Engineer: The target is a DUF2846 domain-containing protein from Caulobacter, and the sequence may be just one domain of it. The binder is a minibinder of 73 residues.
Target sequence: MALHGKFASAALGLIVMLGASPAPAQISAQAAAPTGSENVFIFRAYAEPTLWSTTLKIDGRNVATLKQNSFTAVQVAAGAHKLKLGWPLLSAQNNAELQVDIEPDKTYYFAIIGAAGIDHVEGNIIYVRDGSGFVPVEPEKGAPAIQACCTFTAPAAVRRSGD
Starting binder: MVIIYKGKHRIEVNLRYIPDGKVELVLKKFDADSNELLDEETFIFPADPESIDRSLAEIFGGLGPTVRNLLLN

Folding the sequences together gives this model.
Amino acid sequence: MALHGKFASAALGLIVMLGASPAPAQISAQAAAPTGSENVFIFRAYAEPTLWSTTLKIDGRNVATLKQNSFTAVQVAAGAHKLKLGWPLLSAQNNAELQVDIEPDKTYYFAIIGAAGIDHVEGNIIYVRDGSGFVPVEPEKGAPAIQACCTFTAPAAVRRSGD
Amino acid sequence: MVIIYKGKHRIEVNLRYIPDGKVELVLKKFDADSNELLDEETFIFPADPESIDRSLAEIFGGLGPTVRNLLLN
């Protein structure tokens, strides 16, 4: 990575920390971009209905709430994991899940999809054939797709302010 | 009123015109077997046809045109 061309206007004079008492650790702001350690990327380029954000869980833990055109990224240990997609109770969309096996040293991309279909209509009643889900995407397609579609949503993490 | 059945759930959709050129849309979700009310929400948006169409598309996705048709016709 050629980082040299972007160092313009670096702050003059490094902060000198001579003799200072231990400062509180710098707080970790919620990251504006992935840190580089992540091996699982989940993105929502388009999933209906668009009003509703969807909640991503991994192994029962809330990871992120994803609106249209957003993605998140996490580090997930090797082995078996369960991805879950939750929609608000009032949405016309069904929840989804996917069992995945994560291999060491591999990066994974999952697209969130969602569409609502009509099975049939009787008078004022709509019977829905709906679906949402996760679609595995090859890394060579997933990375460009995220770059084209999506804004990063930081995964849920506990960071001490004042760090 | 429009009713949407999704698995074991029933969503009742009601739309009425309210003052100041607005629409009130009320969604109620019931367990289809027990008839227990699980959730309810109200949306308010402008009553012009384009605003109604856009709002229903955002709330219901591809179901929007059918919901609109059954509510307004």
Which part of the target does it sit on?

Analyst: Mostly one exposed strand, target Ile125 to Val128, and the surfaces beside it. The binder's strand 1 pairs with that strand backbone to backbone. Nearby, target Leu89, Leu90 and the Ala92–Asn94 loop face the binder's other strands. Target Glu48 to Trp52 form a loop that meets helix 1, while target Ile118 and Ile126 lie under helix 2. Structures and effects alike are computed: each effect is an interface score from a structure prediction model, and no experiment has confirmed any of them.

Engineer: Take a round with three swaps: E40R and F43W on strand 4, and I59K on helix 1. Relative to the best design so far, here the start, is this variant a tighter or a looser binder?

Analyst: Looser, by prediction, so the start stays. Phe43 packs on target Leu51 and Trp52, but Trp43 only grazes Leu90. Ile59 packs on Leu51 and its backbone bonds to Trp52; Lys59 just lies against Trp52. Arg40 finds no steady partner. Helix 1 also loses Glu58's backbone bonds to Thr50 and Leu51. A charged lysine probably suits greasy Leu51 poorly, but the round can't separate the swaps.

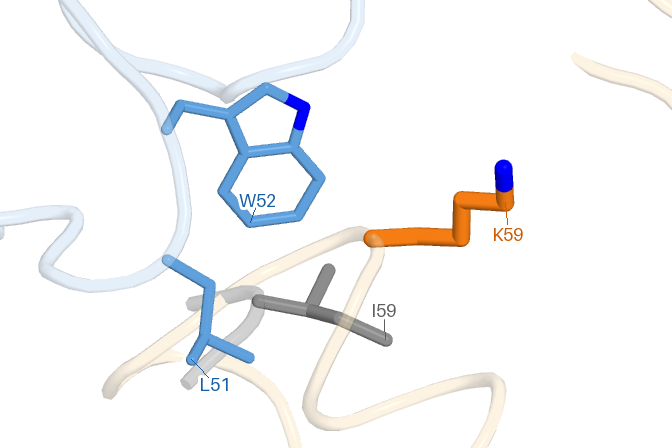
I59K in close-up, with the old side chain gray, the new one orange and target residues Leu51 and Trp52 blue. Dashes in these pictures mark polar contacts in a single prediction; the description keeps to bonds found in a majority of the models.

Engineer: Now E58W on helix 1, G62F in the loop after it, and T66V on helix 2. A help, a hindrance, or neither?

Analyst: A large hindrance, as predicted; the start remains the best design so far. The model can't settle on a believable placement, so there are no new contacts to read. Before the swaps, the backbones of Glu58 and Gly62 bond to target Thr50 and Leu51, and to Glu48, while Thr66 packs on Ile118 and Ile126. The bulk added at 58 and 62 may not fit, though no single swap can be blamed.

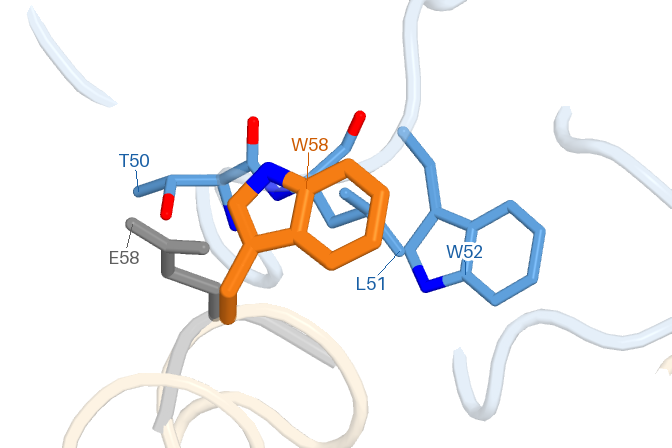
E58W, with the variant laid onto the earlier design's pose, beside target Thr50, Leu51 and Trp52.

Engineer: What is G62I, on its own, likely to do to binding?

Analyst: Likely diminish it, and by a lot, so it is dropped. Gly62 has no side chain, and its backbone bonds to target Glu48. With isoleucine there, the predicted complex loses any reliable pose. The likely reason is size: a bulky side chain now sits where there was none. This round has a single swap, so the loss belongs to G62I.

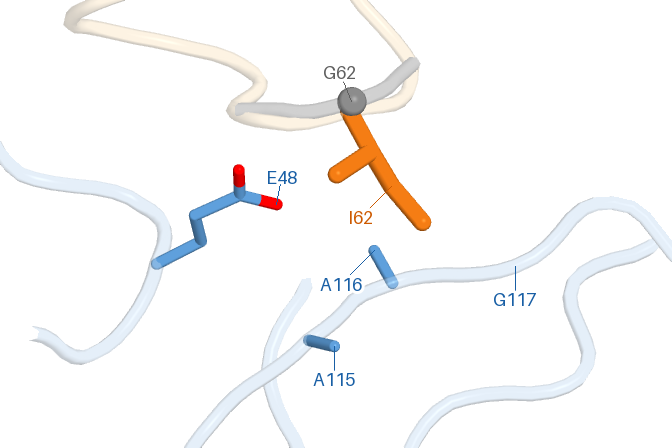
G62I, with the variant laid onto the earlier design's pose, near target Glu48, Ala115, Ala116 and Gly117.

Engineer: Another round changes the same loop: G62P, with D39A on strand 4 and E58A on helix 1. Tighter or looser than the best design so far?

Analyst: Looser, the model predicts, and the start still stands. Pro62 packs on target Glu48 but no longer makes the backbone bond to it. Ala58 keeps its backbone bond to Leu51, and loses the one to Thr50. Ala39 packs on Leu89 as well as Leu90, the only one Asp39 touched. The missing backbone bonds may outweigh that extra packing, but the three effects are tangled together.

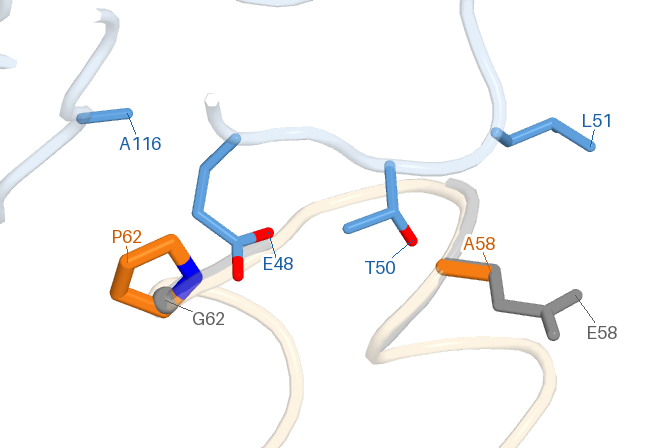
E58A and G62P, with target Glu48, Thr50, Leu51 and Ala116.

Engineer: Next come K6Q on strand 1, V26T on strand 3 and E50D on helix 1. Your verdict: help, hindrance, or neither?

Analyst: A help, by prediction, and all three swaps carry forward. Lys6's side chain bonds to the backbone of target Ser91 and Gln93. Gln6 bonds instead to the backbone of Ala92 and to Asn94, and packs on Ala92 and Val128. Binder Ile11 also gains packing on Ala92. Positions 26 and 50 have no steady target contact before or after. Glutamine's neutral, polar side chain may suit this loop, but the round doesn't prove it earns the credit.

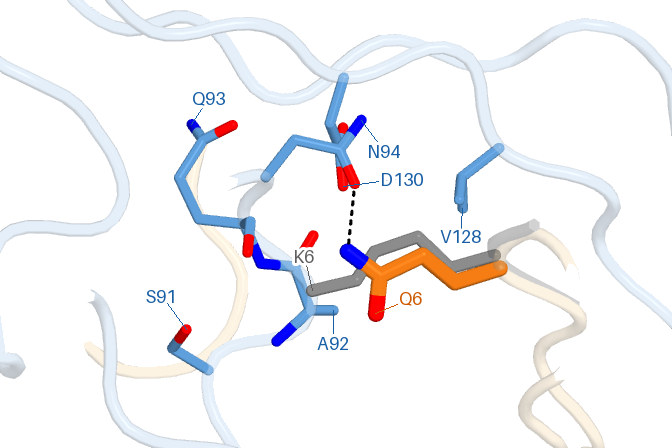
K6Q, with target Ser91, Ala92, Gln93, Asn94, Val128 and Asp130.

Engineer: On that new background, what are Y5R on strand 1, K29H on strand 3 and F43Y on strand 4 likely to do?

Analyst: Likely diminish binding, so none is kept. Arg5 holds every contact Tyr5 had: packing on target Ile125 and Tyr127, and backbone pairing with Ile126 and Val128. His29 still packs on Leu89 but loses the side-chain bond to its backbone. Tyr43 keeps Leu51 and gives up Trp52 for the target's Lys6. Putting a charge beside Ile125 may also cost something, though the swaps aren't separated.

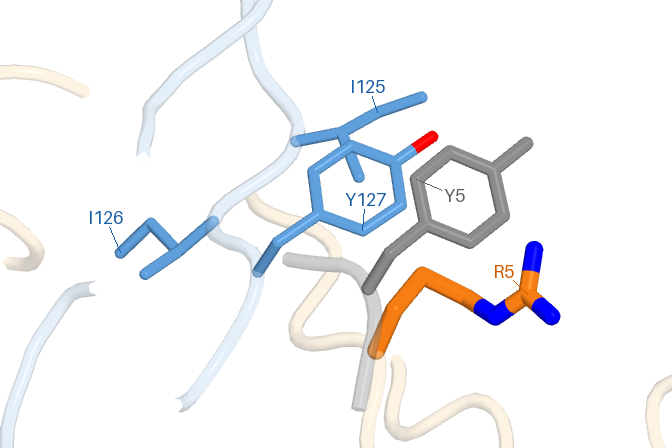
Y5R, with target Ile125, Ile126 and Tyr127.

Engineer: Position 5 again: Y5F, paired with E41D on strand 4. Is the variant tighter or looser?

Analyst: Tighter, in the model's estimate, and both swaps join the best design so far. Phe5 has the same contacts as Tyr5. Asp41 still brushes target Leu90 but no longer reaches Trp52. The contacts therefore don't explain the gain. Phenylalanine is less polar, which may suit Ile125, but E41D came along too.

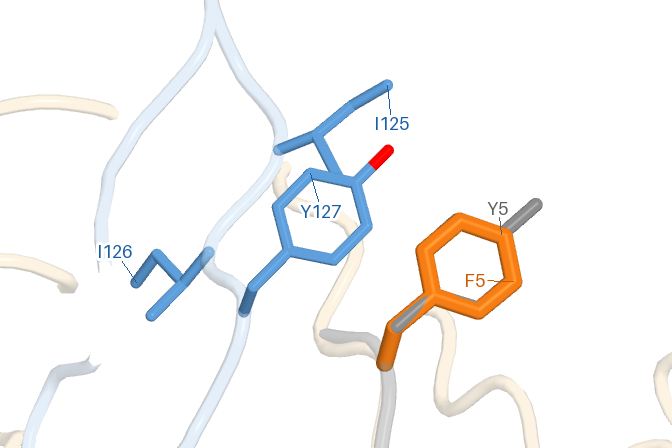
Y5F, with target Ile125, Ile126 and Tyr127.

Engineer: And F5L with G61L, in the loop after helix 1: a help, a hindrance, or neither?

Analyst: A hindrance, and a large one as modelled; the best design so far is unchanged. No dependable pose comes back. Phe5 had packed on target Ile125 and Tyr127, while Gly61 lightly touched Glu48, Pro49 and Ala116. Leucine removes the aromatic ring at 5 and adds bulk at 61. Either could be the cause.

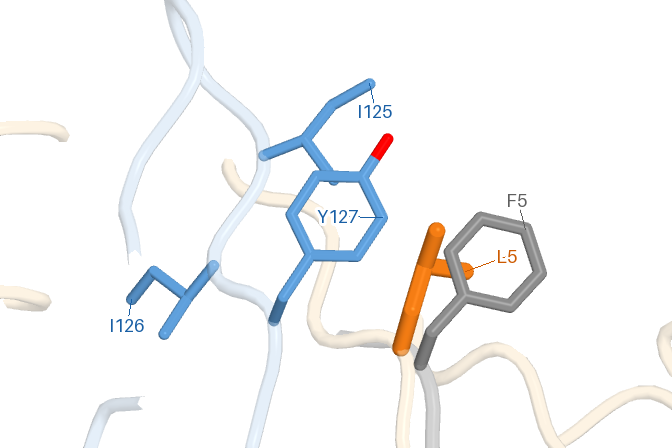
F5L, with target Ile125, Ile126 and Tyr127.

Engineer: What about I11H on strand 2, F60N on helix 1 and T66I on helix 2?

Analyst: Likely to diminish binding severely, so they are discarded. Here too the model fails to place the binder with confidence. Beforehand, Ile11 packs on target Ala92, Phe60 only skims Pro49 and Ala116, and Thr66 packs on Ile118 and Ile126. Two of the swaps trade a greasy side chain for a polar one, a plausible source of trouble, but the blame can't be divided.

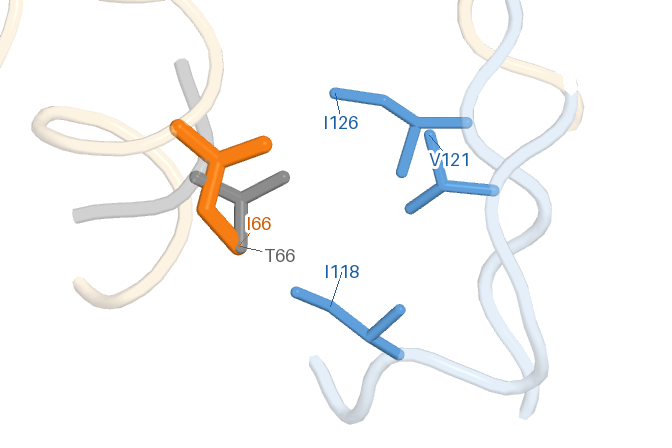
T66I, with target Ile118, Val121 and Ile126.

Engineer: K29A, alone on strand 3. Tighter or looser?

Analyst: Tighter, by prediction, and alanine is carried forward. Lys29 packs on target Leu89 and its side chain bonds to that residue's backbone; Ala29 merely brushes Leu89 and Leu90. The gains are elsewhere: binder His9 packs on Leu89, Ile11 packs on Leu90, and Gln6 trades its bonds to Ala92 and Asn94 for one to Asp130. A small, uncharged side chain may let its neighbours sit better against the leucines.

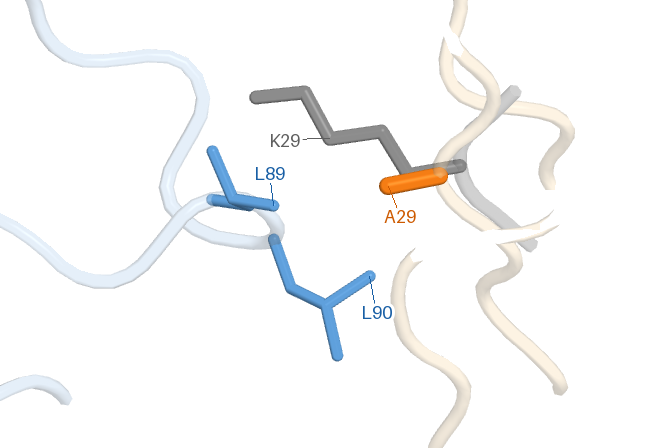
K29A, with target Leu89 and Leu90.

Engineer: Consider F5Y and Q6K on strand 1, plus E58A on helix 1. Help, hindrance, or neither?

Analyst: Neither, really, on the model's reckoning, so the K29A design stays the best so far. Tyr5 and Ala58 keep the contacts of the residues they replace. Lys6's side chain bonds to the backbone of target Pro88, Leu89, Ser91 and Gln93, while Gln6's bond to Asp130 disappears. Those changes may cancel out. Tyrosine and lysine return here at no clear cost, so the earlier gains can't safely be pinned on Phe5 or Gln6.

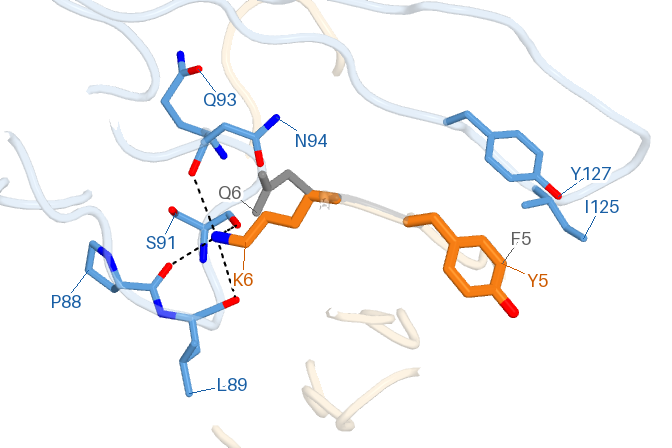
Q6K and F5Y, with the old binder laid onto the new pose, near target Pro88, Leu89, Ser91, Gln93, Asn94, Ile125 and Tyr127.

Engineer: What is T66L likely to do by itself?

Analyst: Likely nothing, so it isn't adopted. Leu66 packs on target Ile118 and Ile126 just as Thr66 does, and Gln6 loses its bond to Asp130. A greasy leucine is at home beside two isoleucines, yet the prediction shows no benefit.

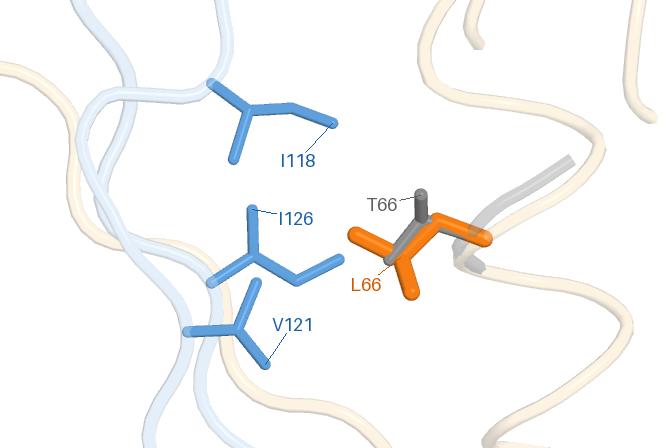
T66L, with target Ile118, Val121 and Ile126.

Engineer: E58Y, also alone: tighter or looser?

Analyst: Neither; predicted affinity matches the best design so far, which stays. Tyr58 keeps the backbone bonds to target Thr50 and Leu51 and adds packing on both. That extra packing brings no predicted gain, perhaps because the backbone already does the main work here.

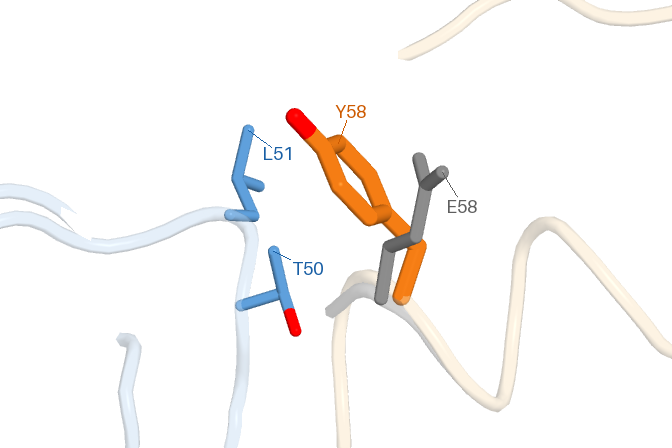
E58Y, with target Thr50 and Leu51.

Engineer: I3T on strand 1 with D41A on strand 4: a help, a hindrance, or neither?

Analyst: Neither, according to the prediction, and nothing is carried over. Thr3 keeps the backbone pairing with target Asn124 and Ile126 and the packing on Ile125. Ala41 grazes Leu90 as Asp41 did. With the contacts unchanged, a flat result is unsurprising.

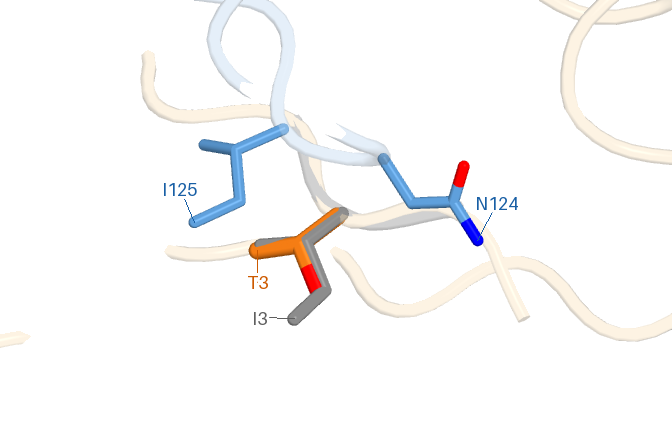
I3T, with target Asn124 and Ile125.

Engineer: What would I4L on strand 1 and A57R on helix 1 likely do?

Analyst: Likely nothing, so the best design so far holds. Leu4 packs on target Ile126 as Ile4 did, one greasy side chain for another. Arg57 forms a salt bridge with Glu48, a natural match of opposite charges, and binder Leu63 gains packing on Val128. The contacts don't show why these additions fail to help.

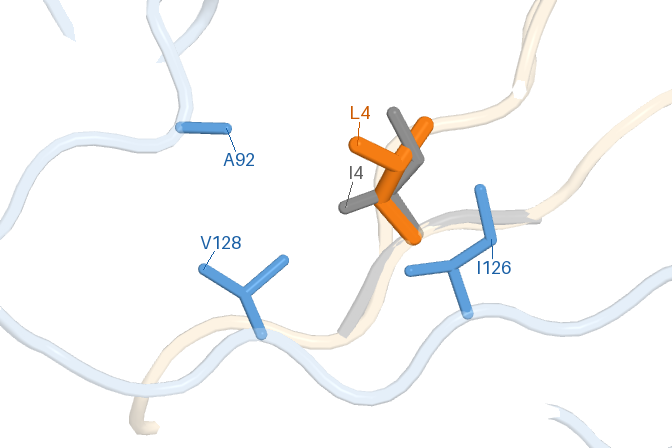
I4L, with target Ala92, Ile126 and Val128.

Engineer: And L27P on strand 3, D41E on strand 4 and T66D on helix 2. Tighter or looser?

Analyst: Neither, as computed, and the swaps are set aside. Pro27 still packs on target Leu90, and Glu41 brushes Trp52 and Leu90. Asp66 keeps Ile126 but loses Ile118. Gln6 swaps its bond to Asp130 for one to Asn94, and Ile11 lets go of Leu90. A charge beside isoleucine would normally look costly, and the contacts don't explain why it isn't here.

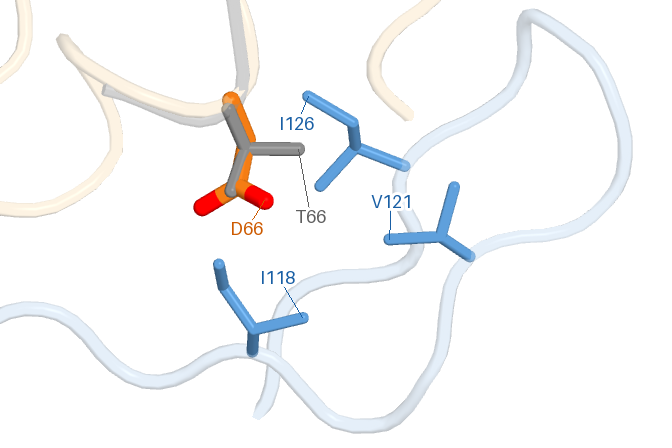
T66D, with the old binder laid onto the new pose, near target Ile118, Val121 and Ile126.

Engineer: Which design comes out on top overall?

Analyst: The one reached with K29A. It carries K6Q, V26T, E50D, Y5F, E41D and K29A, and is predicted to bind far better than the start.
Best design: MVIIFQGKHRIEVNLRYIPDGKVELTLKAFDADSNELLDEDTFIFPADPDSIDRSLAEIFGGLGPTVRNLLLN

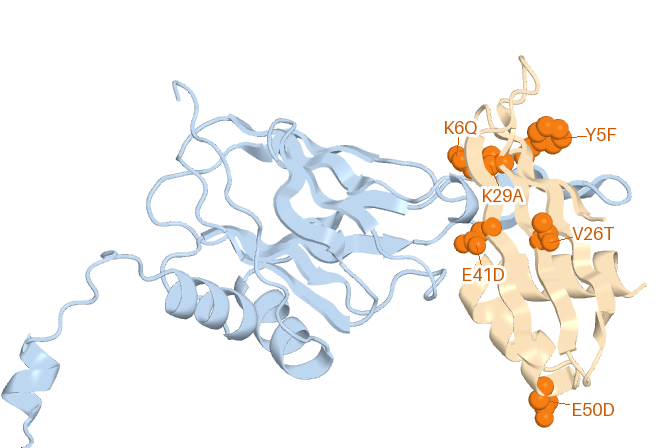
The whole complex, target pale blue and binder pale orange, with the side chains that differ from the start as orange spheres.

Engineer: So what does this target want from a binder?

Analyst: First, a strand that pairs with target Asn124 to Val128. The predictions favor an aromatic at position 5, Phe or Tyr; Arg and Leu appear only in losing rounds, always with other swaps. Positions 3 and 4 accept Thr and Leu. Position 6 suits a polar side chain, Gln or Lys, facing the loop around target Ala92.

Near target Leu89 and Leu90, keep position 29 small: alanine beats lysine in a round of its own. Against Leu51 and Trp52, Phe43 and Ile59 look worth keeping, though their replacements were never tried alone.

Keep Gly62. Isoleucine alone is predicted to ruin the pose, and Phe and Pro both sit in losing rounds. At 58 the backbone bonds seem to matter more than the side chain, since Tyr alone changes nothing. Position 66 takes Thr or Leu equally well, and even Asp in a mixed round; Val and Ile appear only in failed combinations, so their part is unclear. Above all, avoid bulk at Gly62, and be wary of it at Gly61.